Substitutions in a minibinder against a DinB superfamily protein

The target is a DinB superfamily protein from the Bacteroidota/Chlorobiota group.

Target sequence: MERAKELANRLQEVLLDGRWVANTNCKAQLENLNWEEATQKVGNLNTIAALTFHINYYLGGLISVLQGGPLEIRDKYSFDLPPITSQADWEKLVNEFLENSETFVQEVAQLPDSMLDQPFVDEKYGPYHRNINGTIEHCYYHLGQISMLKKMIAKTDV

Starting binder sequence: DDDLFDILAEDIIDDNEDFMEVLFGDSGDDDFSEEIFADLSDDDFKLLEIMMMIYRRWRRELRR

Co-folded model of the target and the binder:
């Protein structure tokens, strides 16, 4: 429980309420956006909405595995964002992301520590702890992208 | 081999090159980059540094 709780705390930090790494987290970065900002393109970069969907796609797939389901993550679907054409559409995506974030944190926190060293689904994916740590880093990477995109968007909106 | 790490690493590596070109590109439009960096706080720079550390680590692991 101690190792799993430490991983869950790191997930809580990056997704929901952390301040230690850069005084921010995914929830804080997303809650103050309108849908037009979230869907604004900067060059060929993914939009903030696409990145939010992308992170949430992996969270949903990992939750399914932790709940006893198969791993069904396919990279080609990780950016299949439905059209966002209203504030309600954007807020729905953000709420889905926050719900999955809370669920994933809870599921990781409940893992027995002995499970962390077991194969995640199949031997080729390595142990649970590697996949959870990888998800934490993936979240931090995209948190940085989102933070910088927000600044780029602010400079292109006159 | 489509393990989860490979999927996530390919995503980060592909996006990082495009992201860095927009942010640090040295074409004839340097004023945009200067405006962005002038607005960054110390915390923003810490997060950017963490992104680059993660990118470098995952790039190294993918090549192993």
């Amino acid at each position: 429980m101690e190792r799993a709780k430490e991983l869950a705390n790191r997930l809580q930090e990056v997704l929901l309420d952390g301040r230690w790494v850069a005084n921010t987290n995914c929830k804080a970065q997303l809650e103050n956006l309108n849908w037009e900002e979230a869907t604004q393109k900067v060059g060929n970069l993914n939009t903030i909405a696409a990145l939010t969907f992308h992170i949430n796609y992996y969270l949903g797939g990992l939750i399914s595995v932790l709940q006893g389901g198969p791993l069904e993550i396919r990279d080609k679907y990780s950016f299949d964002l439905p059209p966002i054409t209203s504030q309600a559409d954007w807020e729905k995506l953000v709420n889905e992301f926050l719900e999955n974030s809370e669920t994933f944190v809870q599921e990781v926190a409940q893992l027995p520590d002995s499970m962390l060293d077991q194969p995640f689904v199949d031997e080729k994916y390595g142990p649970y702890h590697r996949n959870i740590n990888g998800t934490i880093e993936h979240c931090y990477y995209h948190l940085g992208q989102i933070s910088m995109l927000k600044k780029m968007i602010a400079k292109t909106d006159v | 081999d489509d393990d989860l790490f490979d999927i996530l690493a390919e995503d980060i590596i592909d996006d990082n090159e495009d992201f860095m070109e927009v942010l640090f590109g040295d074409s004839g439009d340097d004023d945009f980059s200067e405006e962005i960096f002038a607005d960054l706080s110390d915390d923003d720079f810490k997060l950017l540094e963490i992104m680059m550390m993660i990118y470098r680590r995952w790039r190294r692991e993918l090549r192993r």

All structures and binding effects here are computed, not measured, and may be mistaken.

1. Does the binder mutant L23D gain or lose affinity for the target? It is predicted to lose affinity. In the starting design, L23 of helix 1 rests against target M148 and M152. The mutant cannot be placed on the target with confidence, so its contacts are unknown, but a charged aspartate is probably a poor partner for these nonpolar methionines. The starting design remains the template, the best design so far, on which the next mutant is built.

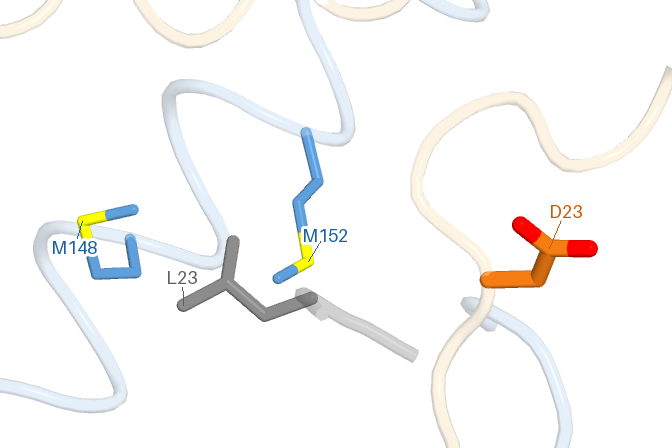
L23D laid onto the earlier design's pose, with the old side chain in gray, the new one in orange, and target M148 and M152 in blue. The close-ups each come from a single predicted structure, whose polar contacts are dashed; some don't hold up in repeat predictions, and the text doesn't count them.

2. Where does the I7V mutant stand relative to the template in binding the target? The two are predicted to be about level. In helix 1, valine keeps isoleucine's contacts with target Y58 and D75, which suggests that the extra carbon adds little. Binder F19 loses touch with target Q145, and binder V22 with target M152, at no clear cost. The template keeps I7.

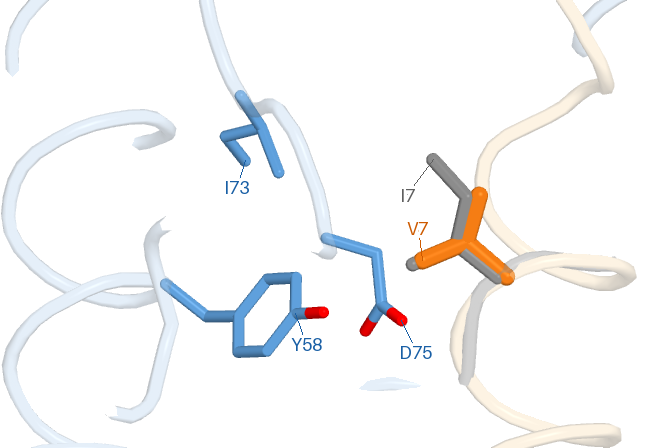
I7V beside target Y58, I73 and D75.

3. What consequence does D15A have for binding? Predicted binding becomes stronger. D15 in helix 1 hydrogen-bonds to target N46, whereas alanine only grazes target Y141, H142 and Q145. Elsewhere, binder D3 gains a salt bridge to target R130, and binder R57 settles against target E137. One possible reason for the gain is that stripping water from the aspartate costs more than its hydrogen bond repays. D15A enters the template.

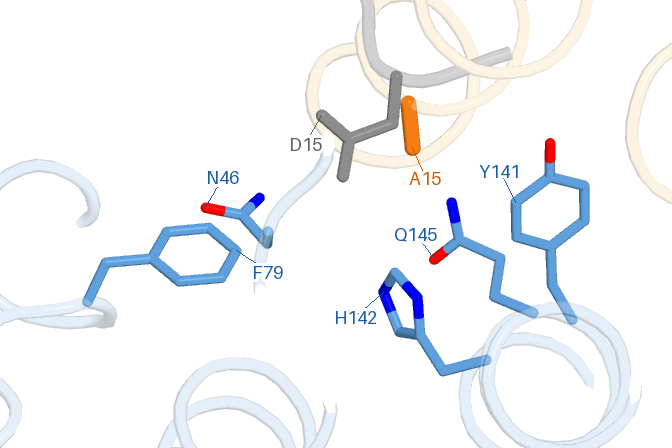
D15A among target N46, F79, Y141, H142 and Q145.

4. Does I36V disrupt the binder's association with the target? No, the modelled association is essentially unaffected. I36 in helix 2 touches target M152 and K155, and the shorter valine keeps only M152. Binder F32 picks up contact with target K155, which may make up the difference. The substitution is not kept.

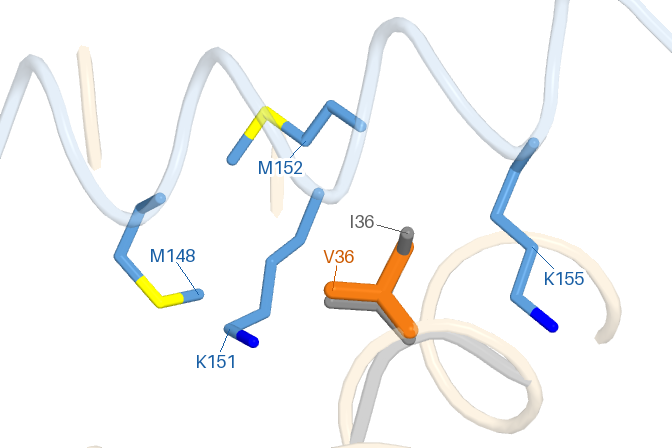
I36V near target M148, K151, M152 and K155.

5. What is W58F likely to do to binding? It is predicted to enhance it. In helix 3, phenylalanine lies against target G134 and E137 as tryptophan does, but gives up the hydrogen bond to E137. Binder L4 gains contact with target L62 and F120, and binder L8 with target G134. Meanwhile binder D3 loses its salt bridge to target R130, and binder D11 its packing against target H54. The smaller ring may let helix 1 seat more snugly. W58F joins D15A in the template.

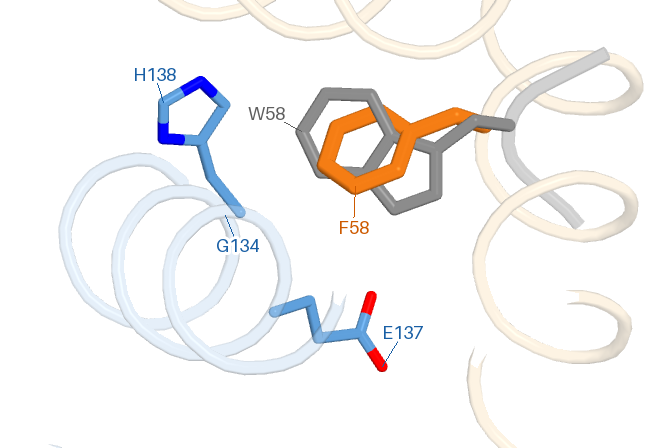
W58F beside target G134, E137 and H138.

6. Would D3Q + I7V + D44L bind more weakly than the template, or more strongly? More weakly, by prediction. In the opening loop, Q3 keeps target Y125 and adds packing and a hydrogen bond to target K124, the latter through its backbone. V7 retains target Y58 and D75. In helix 3, L44 trades aspartate's salt bridge to target K151 for packing against target S147, M148 and K151. Binder D39 takes up a salt bridge with that lysine, and binder E35 loses target K155. Losing the charge of D44 may be costly, but the contacts do not single out a cause. None of the substitutions is kept.

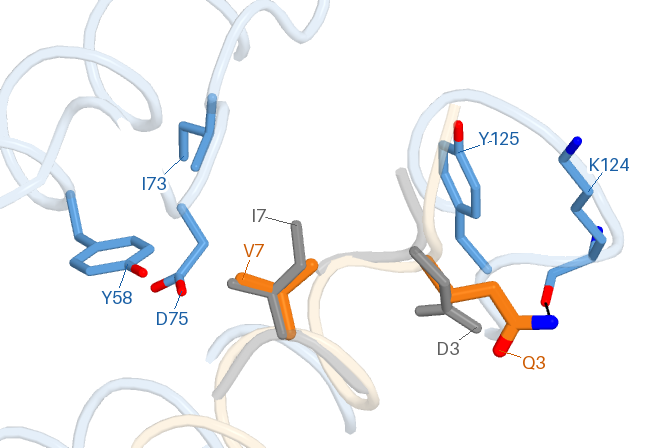
D3Q + I7V with target Y58, I73, D75, K124 and Y125.

7. Does the E10R mutant gain or lose affinity? Neither; its predicted affinity is about unchanged. Neither glutamate nor arginine at this helix 1 position makes lasting contact with the target, which probably explains why reversing the charge matters so little. E10 stays.

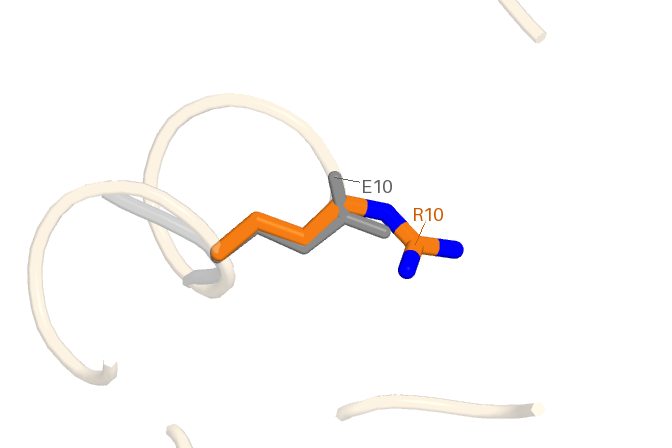
E10R, with no target residue close enough to draw.

8. Where does L8F stand against the template in binding? It is computed to be roughly level. L8 in helix 1 sits against target Y58, G134 and H138, and phenylalanine reaches T135 as well. However, binder L4 loses target F120 and binder F58 loses target G134, so the larger ring may gain its contact at its neighbours' expense. L8 is retained.

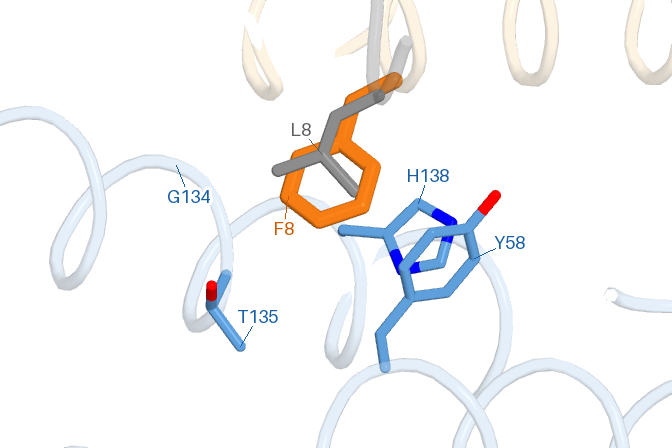
L8F among target Y58, G134, T135 and H138.

9. What consequence does E35R have for binding? None of note is predicted. E35 in helix 2 leans on target K155, while arginine hydrogen-bonds to that residue's backbone. Binder F19 also loses contact with target L45. The exchange appears to be an even one, and the template is unchanged.

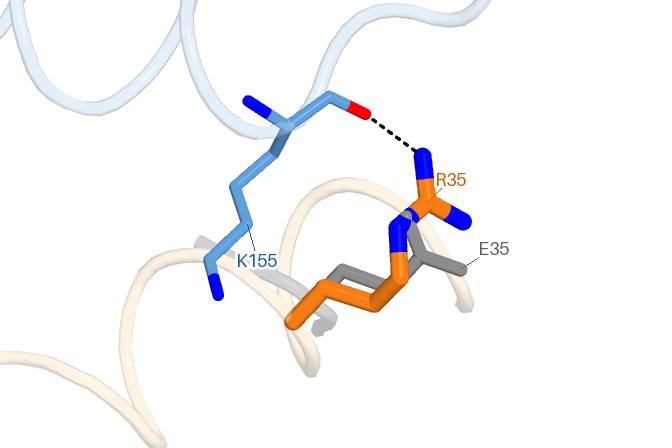
E35R next to target K155.

10. Does D29Y disrupt association with the target? No, association is expected to be much the same. D29 lies in a binder loop with no stable target contact, and tyrosine merely brushes target G43. A large side chain presumably offers little when it has so little to rest on. A salt bridge from binder E61 to target R130 disappears without evident penalty. D29 remains.

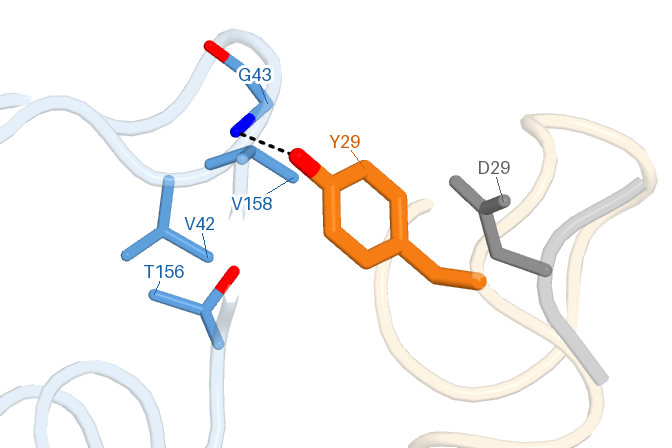
D29Y near target V42, G43, T156 and V158.

11. What is I50M likely to do to binding? Very little, according to the prediction. I50 in helix 3 touches target V21, and the longer methionine extends to target W20 and Y140 too. The broader contact brings no clear gain, perhaps because holding a flexible side chain still has its own cost. I50M is not adopted.

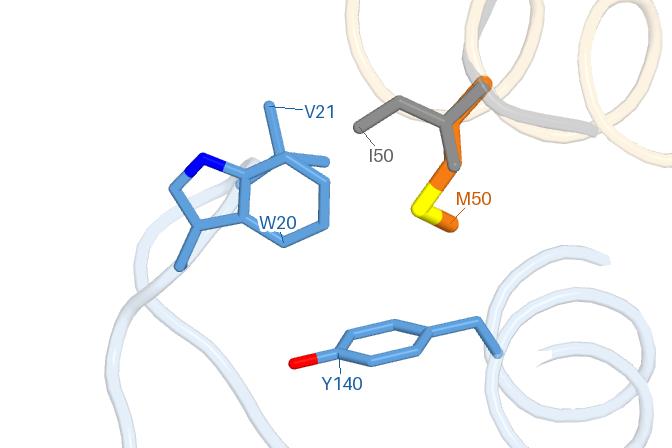
I50M beside target W20, V21 and Y140.

12. Would L8M bind more weakly than the template, or more strongly? Probably neither; the two are modelled as roughly equal. Like phenylalanine, methionine keeps target Y58, G134 and H138 and adds T135. Target R130 switches its salt bridge from binder E61 to binder D3. This site seems to accept several sizeable nonpolar side chains without rewarding extra reach. The template keeps leucine.

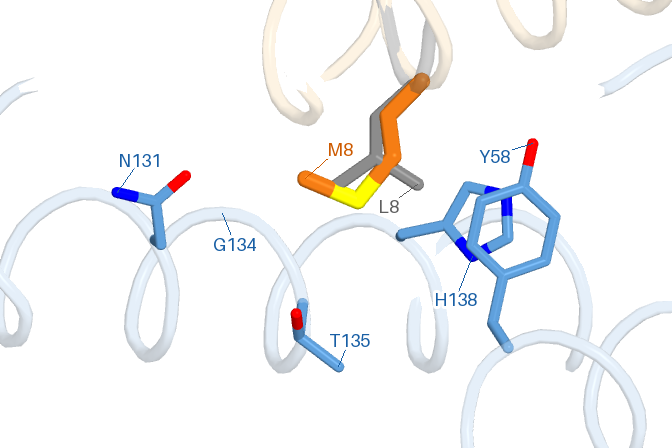
L8M among target Y58, N131, G134, T135 and H138.

13. Does I12F + F19H + F32W gain or lose affinity? It is predicted to lose a great deal. In the template's helix 1, I12 meets target H138 and Y141, and F19 meets target L45, M148 and M152. F32 in helix 2 also rests on target M152. The mutant has no reliable bound arrangement, so new contacts cannot be read. Larger rings at positions 12 and 32 could crowd the interface, and the more polar histidine could suit the methionine patch poorly, but these effects cannot be separated. All are discarded.

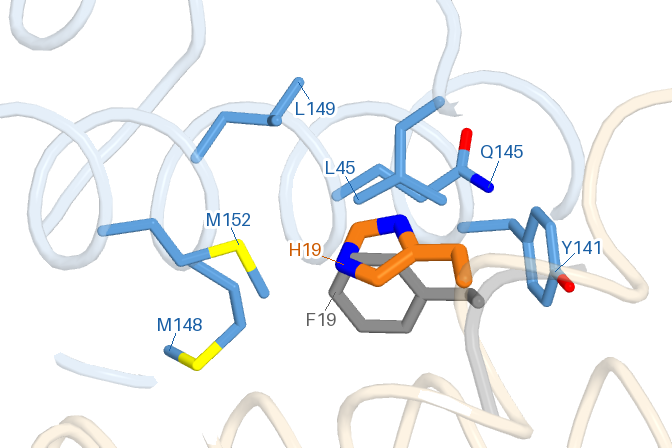
F19H with target L45, Y141, Q145, M148, L149 and M152.

14. Where does L4H stand relative to the template? It falls behind in predicted binding. L4, near the start of helix 1, nestles among target Y58, L62, I73 and F120. Histidine keeps Y58 and L62 and reaches target N131, but lets go of I73 and F120. A polar ring is plausibly a poorer match for this largely nonpolar pocket. L4 stays.

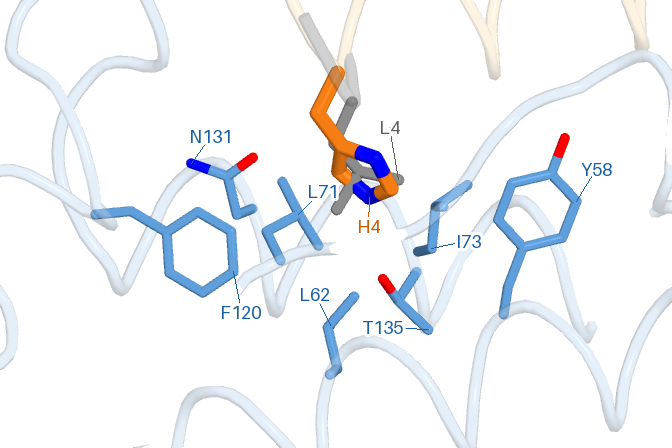
L4H among target Y58, L62, L71, I73, F120, N131 and T135.

15. What consequence does D2M have for binding? Computed binding is about unchanged. D2, in the binder's opening loop, only skims target L71 and Y125, and methionine skims Y125 alone. It seems to bury too little surface to benefit from being nonpolar, and it is not carried forward.

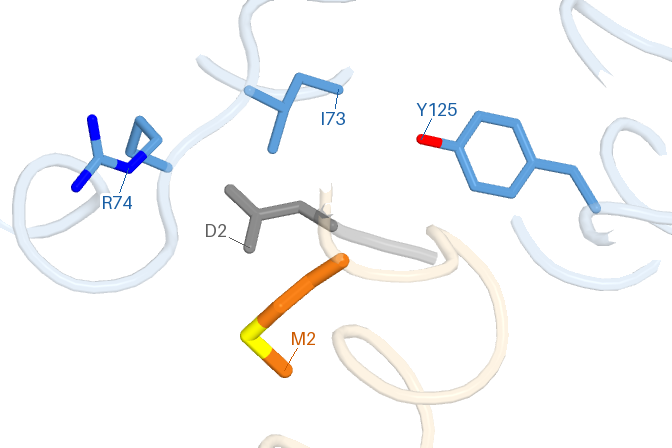
D2M near target I73, R74 and Y125.

16. Does L4F disrupt association with the target? No, predicted association is largely unaffected. Phenylalanine preserves leucine's contacts with target Y58, L62, I73 and F120 and adds L71 and N131. Since a ring fits here, the setback with histidine more likely reflects polarity than bulk. The added contacts give no clear advantage, so leucine remains.

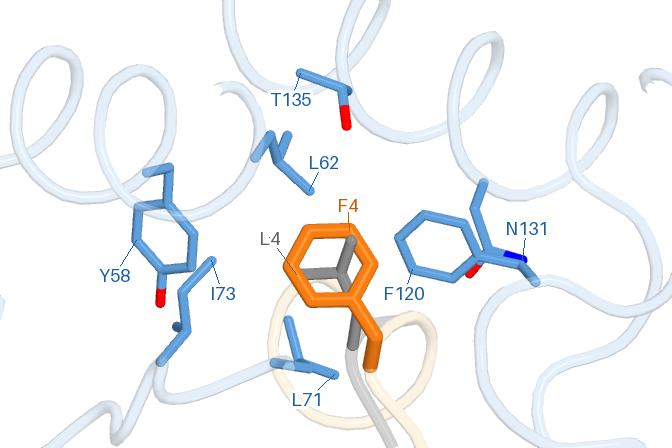
L4F among target Y58, L62, L71, I73, F120, N131 and T135.

17. What is D2Y likely to do to binding? Next to nothing is predicted. Where aspartate lightly touches target L71 and Y125, tyrosine makes only glancing contact with Y125. As with methionine, the loop position appears too peripheral for a larger side chain to help. The template keeps D2.

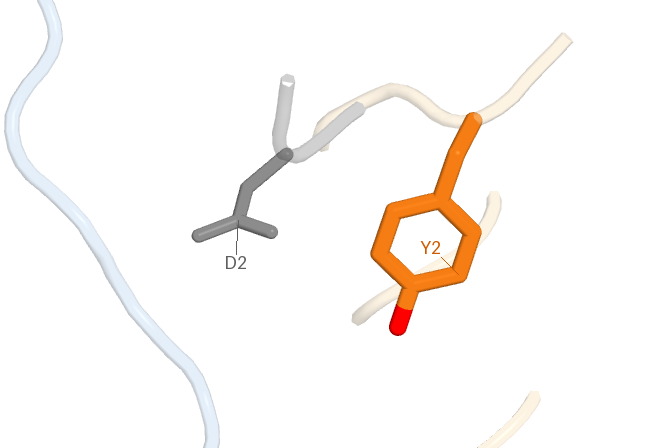
D2Y, with the old binder laid onto the new pose and no target residue close enough to draw.

18. Would I7M + N16H + I50L bind more weakly than the template, or more strongly? More strongly, by prediction. In helix 1, M7 leaves target Y58 and lies along target I73, R74 and D75, while binder L4 loses I73. H16 preserves asparagine's hydrogen bonding and packing with target Y141. In helix 3, L50 adds target W20 and Y140 to the existing contact with V21. Broader packing may contribute, but I50M reaches the same residues without a gain, and no single substitution can be credited. The whole set enters the template.

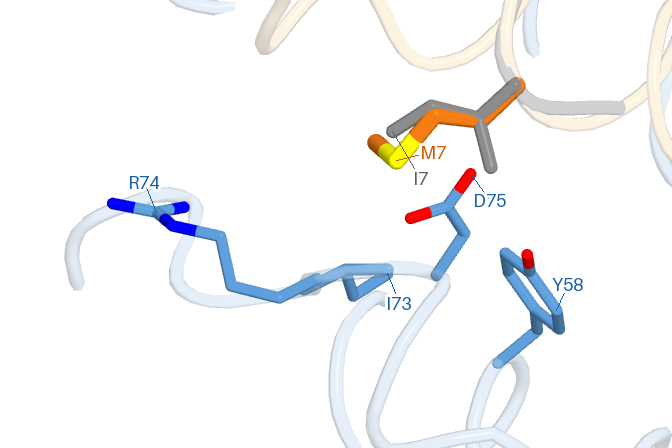
I7M beside target Y58, I73, R74 and D75.

The best design overall carries I7M + D15A + N16H + I50L + W58F. It is predicted to bind far better than the starting design, and its interface is modelled with confidence.

Final binder sequence: DDDLFDMLAEDIIDAHEDFMEVLFGDSGDDDFSEEIFADLSDDDFKLLELMMMIYRRFRRELRR

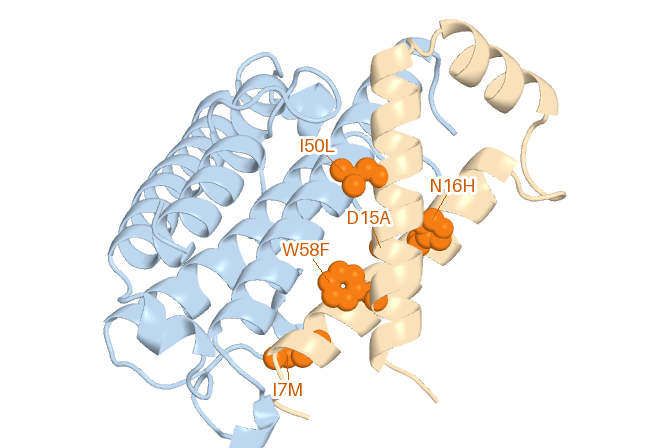
The whole final complex, with the target in pale blue, the binder in pale orange, and side chains that differ from the start as orange spheres.

Against this target, the predictions favor nonpolar side chains along the contact face of helix 1. Binder position 4 suits leucine or phenylalanine in the pocket around target Y58, L62 and F120, and position 8 accepts leucine, phenylalanine or methionine. Farther along, binder F19 and L23 join F32, I36 and L40 over target M148 and M152, a patch that appears to want hydrophobic cover. The individually supported gains both come from smaller side chains that give up a hydrogen bond: alanine at binder position 15 and phenylalanine at 58. Binder M7, H16 and L50 are favored as a group.

The modelled interface also includes hydrogen bonds from binder D11 to target H54, H138 and H142, and packing by binder L47, M51 and I54 in helix 3. Salt bridges join binder D39, D44 and R57 to target K155, K151 and E137, respectively. None of these binder residues is changed on its own, so the case for keeping them rests mainly on their contacts.

The predictions argue against aspartate at binder position 23, histidine at 4, and the combinations D3Q + I7V + D44L and, above all, I12F + F19H + F32W. They show little return from the substitutions at peripheral positions 2, 10, 29 and 35. Overall they favor well-fitting nonpolar side chains on the target's nonpolar patches, with no reliable reward for extra bulk or extra contacts alone.